Q: What surface does this minibinder cover on its target, a DarT domain-containing protein?

Target sequence: MHPKSNTLFHFTKSSDTLKCVLKSGFWPRYCPEDVSWVGYEEFDYIAYPMVCFCEIPLSRLTEHVGFYGSFGLGLTREWAAKNALNPVFYTSPGSPMATSFKSFNELANRAVKPVSTELKILMRSYLSFSKPTAGTMIIDSKPIEKAFYQESEWRYVAQGDGVRQYLLAQEFSDSEIRDGHNKVTYERCLLKFTPADIKYIFVREDSDIPDIVNFIQTELDAYPGADLKILMSRVTSLESIRQDL

Starting binder sequence: GKEETKKELIKKFEDTFEMVKPKMKEGQILYFLVTPTDPAYDNIYLLGRAIKKNGKFRVSYIIVEQ

Structure prediction before any mutation:
């Protein structure tokens, strides 16, 4: 069955994080991604400044929530297009497409002539939107076969003056370096939206609803009252719909 | 604390890898997600990966703080 959804979902683990997102927008922090699947010998992880969304139908929401958290937003496809979000390219491990990244890297590092900085940036841009189709995950000692392509991931990847395209694993692991680069993306690259862009607001249980509704009324009061009333009507607890999904 | 949680995650990862190591097949890649026991630190987790190639293992991890 193909996904039938025009909604991009983003979940987080706490209401406080959801409130920060509602007030300020999405913060594209550096997120490590495994790049070993392309055949690189020197690198296991590279961190990209990004925000990830899943374009899945509501009927599949439970599998996503269990992985990422019970507080979330659903945004429109139109908002995603307007803000230059792109679907992930899912690549079969071992295919010619997967090995082309390794070939690009080898050609880019040939000794006779340096390859332009612009070409390297373009190559890494494609890699930052690429993921293997599937893999075996071990979550706290339990093996789970994971079909990554079924998440239908979309990414916003931060760009701009002073924004590093990526961090190497050792740079990301150094908290001073990582926090400094995350600060730059906070200052320059917040991914913004308006109430009209939001189709859903999810919280864990009914008892979380009054707090989020009050937050919308008090902290988002720069928007028209009618817009806020509609937005508040889109707050739903996962508790209330779990049995119907 | 925070540093104690990171040490827990590394130990759990190493223990889990040693458990699965004998069962890995040539060319196999395993991805690991290791979460803390204390939910107060659930914003800290470990991503790990193990590859078996030519009878040898390449194992790496990275700790993520949200």
């Amino acid at each position: 069955m193909h996904p039938k959804s025009n909604t991009l979902f983003h979940f987080t683990k706490s209401s406080d994080t959801l409130k920060c997102v509602l007030k300020s927008g999405f913060w594209p922090r550096y997120c490590p991604e495994d790049v070993s699947w392309v055949g690189y010998e020197e690198f296991d992880y590279i961190a990209y400044p990004m925000v990830c969304f899943c374009e899945i139908p509501l009927s599949r929401l439970t599998e996503h929530v269990g992985f990422y958290g019970s507080f979330g937003l659903g945004l429109t496809r139109e908002w995603a297009a307007k803000n230059a979000l792109n679907p992930v390219f899912y690549t079969s491990p071992g295919s010619p497409m997967a090995t082309s990244f390794k070939s690009f890297n080898e050609l880019a590092n040939r000794a006779v002539k340096p390859v332009s900085t612009e070409l390297k940036i373009l190559m890494r841009s494609y890699l930052s939107f690429s993921k293997p189709t599937a893999g075996t995950m071990i979550i706290d000692s339990k093996p789970i076969e994971k079909a990554f392509y079924q998440e239908s991931e979309w990414r916003y990847v931060a760009q701009g003056d002073g924004v590093r395209q990526y961090l190497l694993a050792q740079e990301f692991s150094d908290s001073e370096i990582r926090d400094g680069h995350n600060k730059v993306t906070y200052e320059r690259c917040l991914l913004k939206f308006t109430p009209a862009d939001i189709k859903y607001i999810f919280v864990r249980e009914d008892s979380d609803i009054p707090d989020i509704v009050n937050f919308i009324q008090t902290e988002l009061d720069a928007y028209p009252g009618a817009d806020l009333k509609i937005l508040m009507s889109r707050v739903t607890s996962l508790e209330s719909i779990r049995q119907d999904l | 604390g925070k540093e104690e949680t990171k040490k827990e995650l590394i130990k759990k990862f190493e223990d889990t890898f040693e458990m699965v190591k004998p069962k890995m097949k040539e060319g196999q890649i395993l991805y690991f997600l290791v979460t803390p026991t204390d939910p107060a630190y659930d914003n800290i987790y470990l991503l790990g990966r193990a590859i078996k190639k030519n009878g040898k293992f390449r194992v790496s991890y990275i700790i993520v703080e949200q």

A: It covers an exposed strand edge around target T136 and I138, the adjoining loop at D140 and S141, an acidic patch where D34 and D44 lie near Y45, and a nonpolar patch at P32, A169 and F172. The binder's first strand pairs with that edge through backbone hydrogen bonds. All structures and outcomes here are computed predictions, so real binding may differ.

Q: With R49T, is binding to the target tightened or loosened?

A: Tightened, according to the prediction. On the binder's second strand, R49 forms salt bridges with target D34 and D44 and a hydrogen bond with S36. Threonine instead hydrogen-bonds to D34 and Y45, and its backbone also bonds to Y45. A short polar group may let the strand settle closer, outweighing the lost charge pairing. This design becomes the parent sequence.

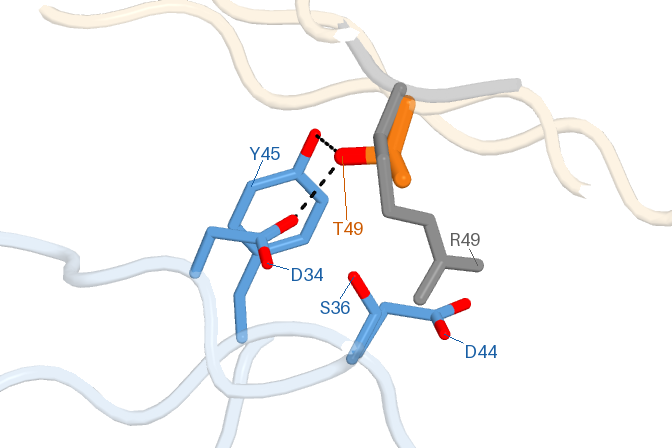
R49T is shown beside target D34, S36, D44 and Y45, with the old side chain gray, the new one orange and target residues blue. Each close-up shows one of several predicted models, with close polar atoms joined by dashes; only those that persist from model to model count as bonds in the text.

Q: What's the binding verdict on F32M+L33F?

A: Unfavorable: weaker predicted binding. Both first-strand positions keep their partners, 32 against target I138 and 33 against F67 and I139, while binder T16 stops resting against target S141. The contacts do not show which substitution is responsible, and neither is kept.

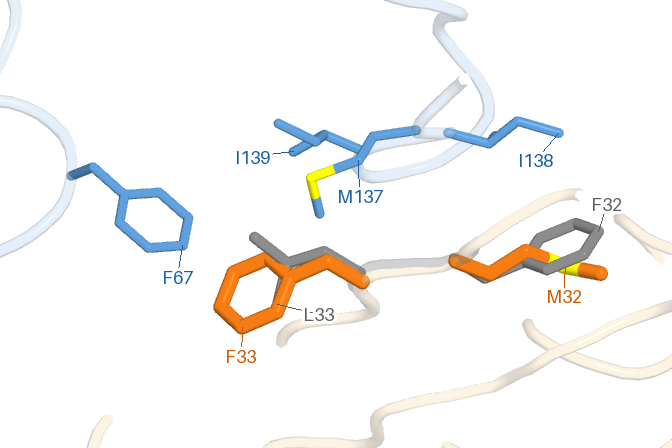
F32M+L33F is shown with target F67, M137, I138 and I139.

Q: Does F32M alone give the target a stronger partner than the parent sequence?

A: No, a weaker one is predicted, so F32 stays. Methionine still reaches target I138, but binder T16 again loses its packing with target S141. The rigid aromatic ring may support the neighboring binder helix better than a flexible chain does.

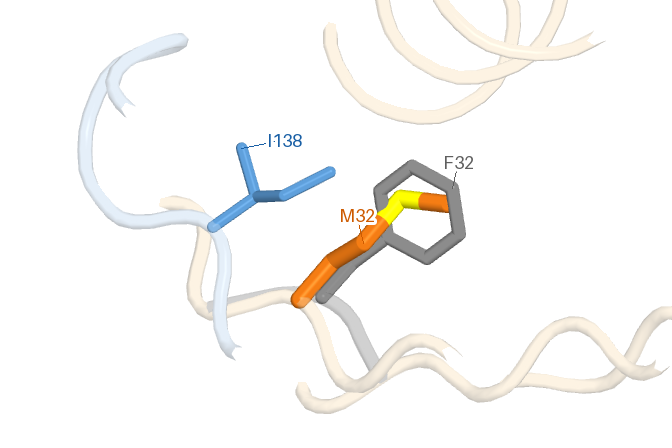
F32M is shown next to target I138.

Q: Does T16I+L47Q make this a weaker binder?

A: No, a stronger one in the model, and it becomes the parent sequence. On the binder's helix, isoleucine gives up threonine's hydrogen bond to target S141 and lies against both D140 and S141, while binder K12 gains a salt bridge to D140. On the second strand, Q47 keeps leucine's backbone bond to target Y45. The visible changes center on the helix, but the credit belongs to the pair.

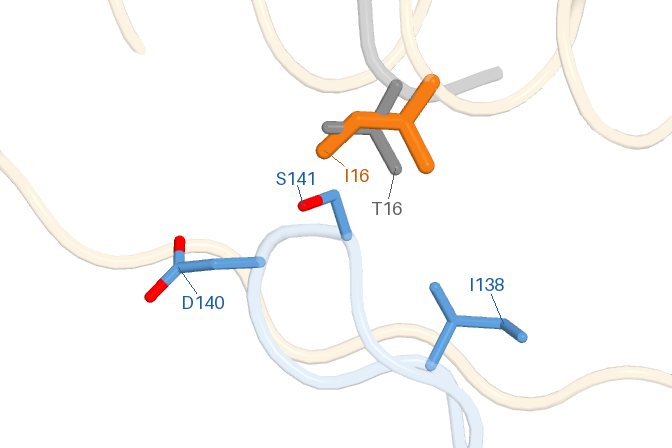
T16I is shown with target I138, D140 and S141.

Q: Will L30Q+I51Y let the binder engage the target more strongly?

A: No, far less strongly, as modelled. Binder Q30, on the first strand, adds a hydrogen bond to the backbone of target T136 and touches I138. On the second strand, however, I51 sits against target S36, whereas tyrosine finds no lasting partner. Hydrogen bonds from binder Q47 to target Y45 and binder T49 to target D34 also disappear, suggesting that this strand is unseated. The parent sequence stands.

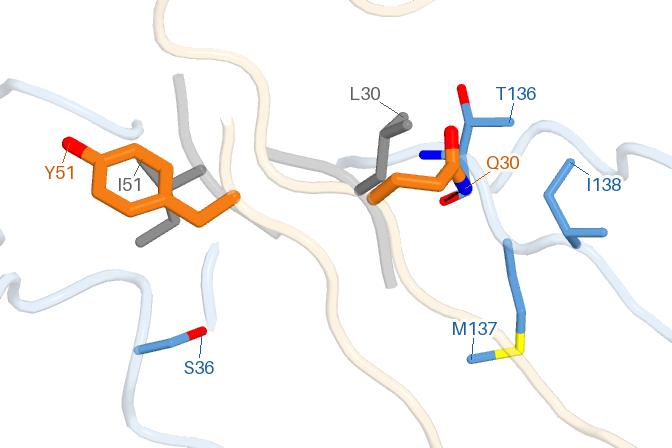
L30Q+I51Y is shown with target S36, T136, M137 and I138.

Q: Would L33Y make the binder better?

A: Probably not; predicted binding looks unchanged. Tyrosine preserves the backbone bonds to target I138 and D140 and the contact with I139, and also reaches F67. The ring seems to fit without adding an advantage, so leucine stays.

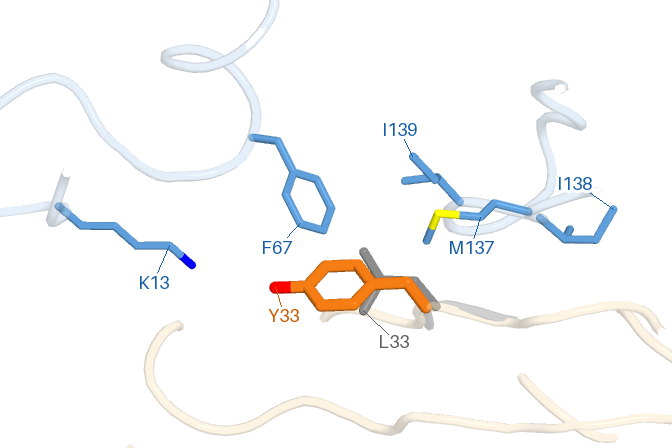
L33Y is shown with target K13, F67, M137, I138 and I139.

Q: With L30K+S60R, is binding tightened or loosened?

A: Greatly loosened, by the look of the prediction, and both are dropped. Binder K30 touches target T136 as leucine does. On the third strand, R60 trades serine's hydrogen bond to target D44 for a salt bridge with D34 and contact with Y45. Meanwhile, binder Q47 and T49 lose their backbone bonds to Y45, and T49 loses its bond to D34. Arginine suits the patch's charge, but its bulk may displace the second strand.

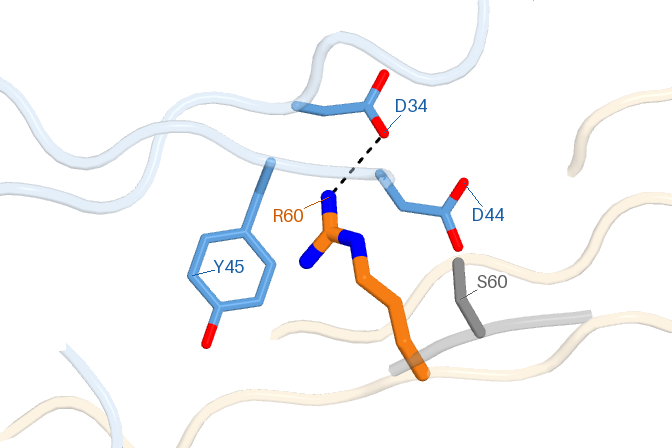
S60R is shown among target D34, D44 and Y45.

Q: What's the verdict on I29G+L33V?

A: Indifferent: no real change in computed binding. Both first-strand side chains shrink. Position 29 leaves target W37 and only grazes T136, while position 33 loses I139 but retains its backbone pairing. Those side-chain contacts appear dispensable in this combination. The parent sequence is unchanged.

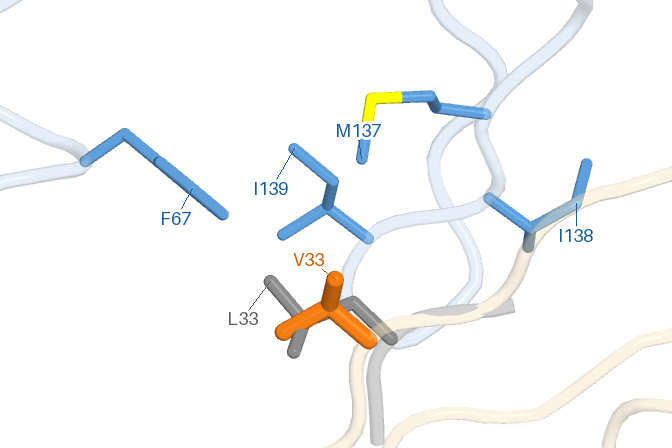
L33V is shown near target F67, M137, I138 and I139.

Q: Does T35H+S60I give the target a stronger partner?

A: No, a weaker one is expected, and it is set aside. In a binder loop, H35 keeps threonine's hydrogen bonding to target D140 and adds a bond to K13. Binder I60 lies against target D44 and Y45 but cannot supply serine's hydrogen bond. Binder K12 loses its salt bridge, and the Q47 bond to target Y45 and T49 bond to target D34 vanish. A nonpolar group beside an aspartate is a plausible cost, though histidine may contribute.

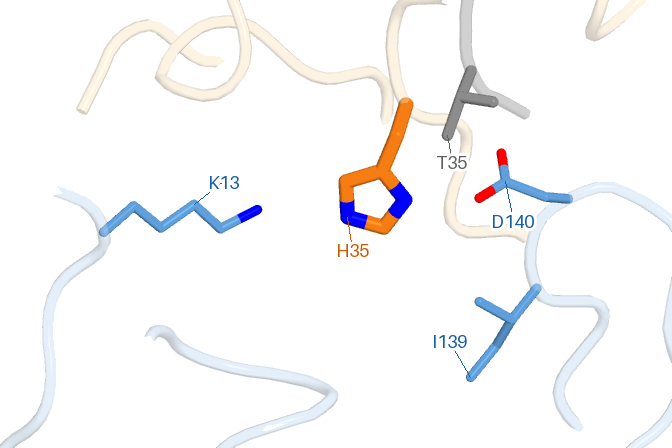
T35H is shown with target K13, I139 and D140.

Q: Does R58H+S60D make this a weaker binder?

A: No, modelled binding is about the same. On the third strand, R58 makes a salt bridge with target D44 and bonds to the backbone of Y40 and E41; histidine instead touches and hydrogen-bonds to D44. Binder D60 puts a negative charge near that same aspartate and contacts target Y45. The contacts do not explain why the likely repulsion is tolerated. Neither substitution is carried forward.

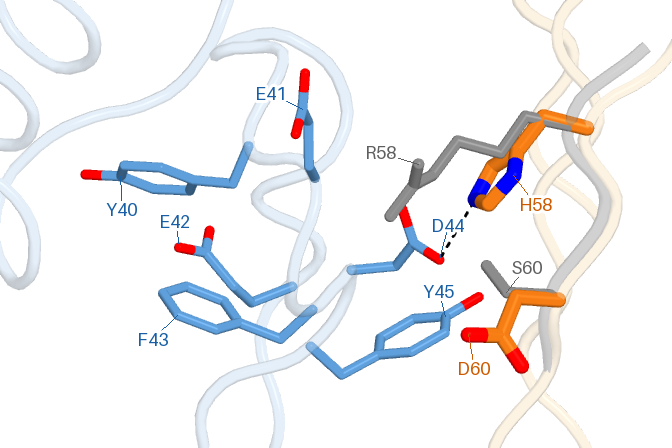
R58H+S60D is shown along target residues Y40 through Y45.

Q: Will Y31D+I62V let the binder engage the target more strongly?

A: No, less strongly, the model suggests. Binder Y31 spreads from the first strand over target D34, G135, M137 and F148. Aspartate retains only M137 and the backbone pairing, and brings a like charge close to D34, which also loses its bond to binder T49. On the third strand, the shorter V62 no longer reaches target A169. Repulsion and reduced coverage could both matter, and the parent sequence stays.

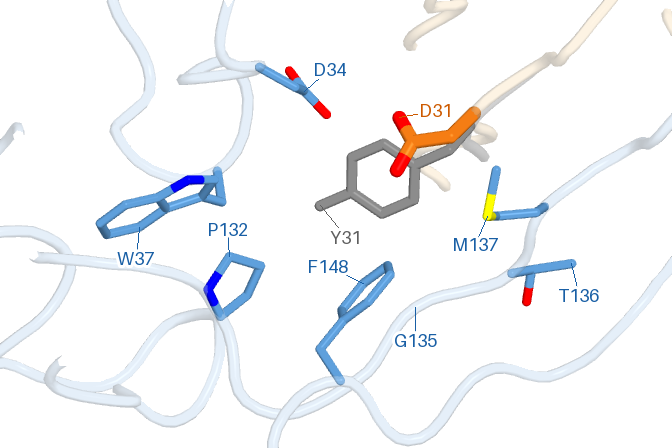
Y31D is shown with target residues including D34, G135, M137 and F148.

Q: Would V20Y+Y31W make the binder better?

A: Probably, yes: predicted binding is stronger. On the helix, V20 has no persistent target contact in the parent sequence, whereas tyrosine reaches I138 and hydrogen-bonds to the backbone of S141. Binder W31 maintains the strand pairing, hydrogen-bonds to target D34 and touches P132 in place of F148. Each ring offers a broad surface plus a hydrogen-bond donor, which may explain their joint gain. This design becomes the parent sequence.

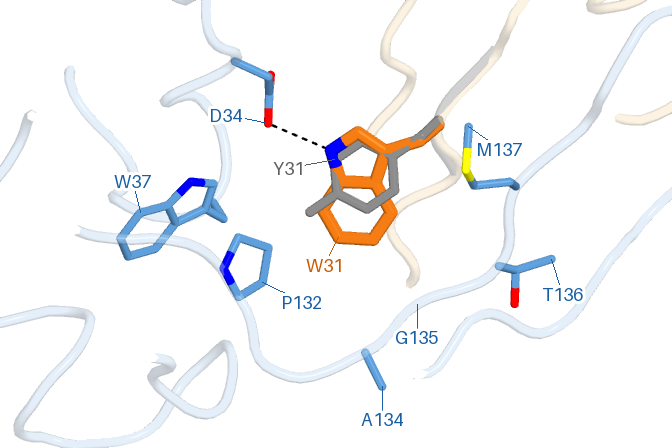
Y31W is shown with target residues including D34, P132, G135 and M137.

Q: With Y20R, is binding tightened or loosened?

A: Seemingly neither, in the prediction. Arginine loses the bond to target S141 but still lies along I138 and also meets P143. Its long aliphatic stem may stand in for the ring, so reach could matter more here than that hydrogen bond. Y20 is retained.

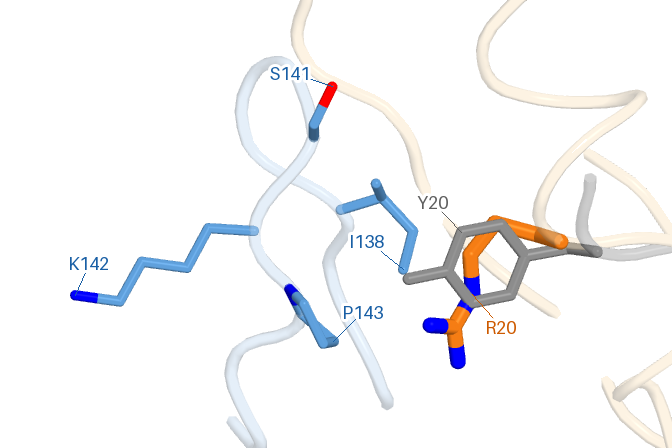
Y20R is shown with target I138, S141, K142 and P143.

Q: What's the binding verdict on I29V+L33Y?

A: Unfavorable: much weaker predicted binding, so the pair is dropped. Binder V29 loses isoleucine's contact with target W37 and merely brushes S36, while Y33 keeps the partners leucine has. The hydrogen bond between binder T49 and target D34 is lost again, hinting at a shift beyond the substituted positions.

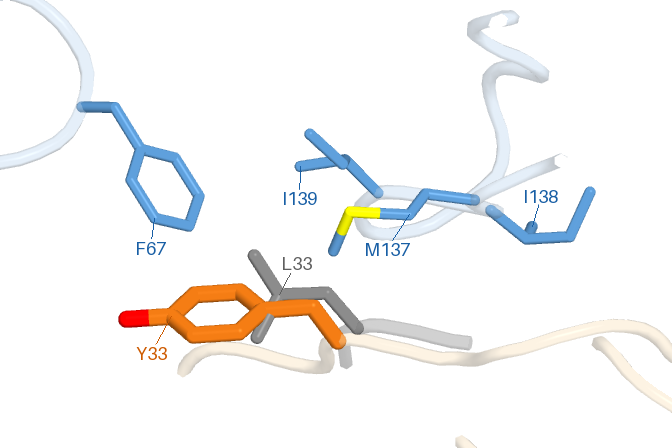
L33Y is shown beside target F67, M137, I138 and I139.

Q: Does L33Y alone give the target a stronger partner than the current parent sequence?

A: No, an equivalent one by prediction, and L33 stays. Either residue touches target F67 and I139 and pairs with the backbone of I138 and D140. This points to I29V, alone or together with tyrosine, as the source of the preceding loss. Yet I29G+L33V also gives up target W37 with little effect, so that contact is not a sufficient explanation.

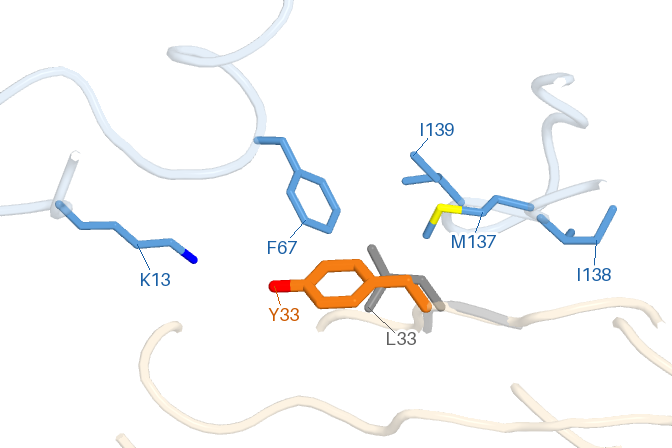
L33Y is shown amid target K13, F67, M137, I138 and I139.

Q: Which design is best overall?

A: The one carrying T16I+V20Y+Y31W+L47Q+R49T. It is predicted to bind far better than the starting sequence, and its interface is modelled with confidence.

Its sequence is: GKEETKKELIKKFEDIFEMYKPKMKEGQILWFLVTPTDPAYDNIYLQGTAIKKNGKFRVSYIIVEQ

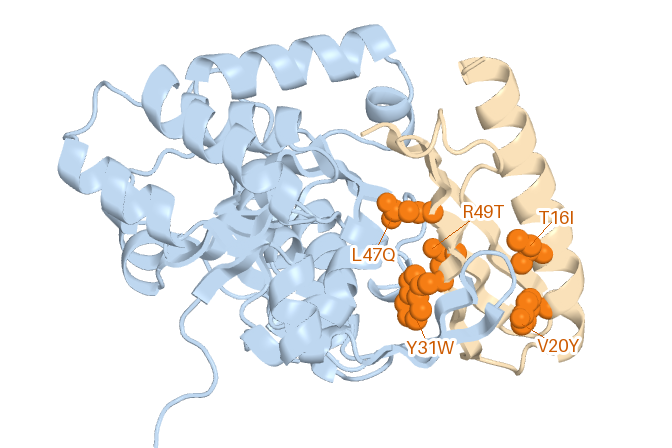
The whole final complex is shown with the target pale blue, the binder pale orange and the side chains that differ from the start as orange spheres.

Q: What does this target want from a binder?

A: The predictions favor a strand that pairs, through binder positions 31 and 33, with the backbone of target T136, I138 and D140. They favor a large aromatic hydrogen-bond donor at 31 and phenylalanine over methionine at 32, while 33 accepts leucine or tyrosine as a single change. On the helix, the favored combination has I16 against the target loop, K12 paired with target D140, and a long side chain at 20 reaching target I138.

At the acidic patch, they favor threonine over arginine at binder position 49, bonded to target D34 and Y45; every design that loses its D34 bond fares worse. Small polar residues appear suitable at binder position 60. Isoleucines at 29, 51 and 62 are worth keeping, the last covering target P32, Y45, A169 and F172.

The predictions argue against arginine or isoleucine at binder position 60, a bulky ring at 51, aspartate at 31, valine at 29 and polar replacements for L30, although each warning comes from paired substitutions. Overall, they favor a close fit that preserves the hydrogen bonds along the binder's strands over simply adding opposite charge.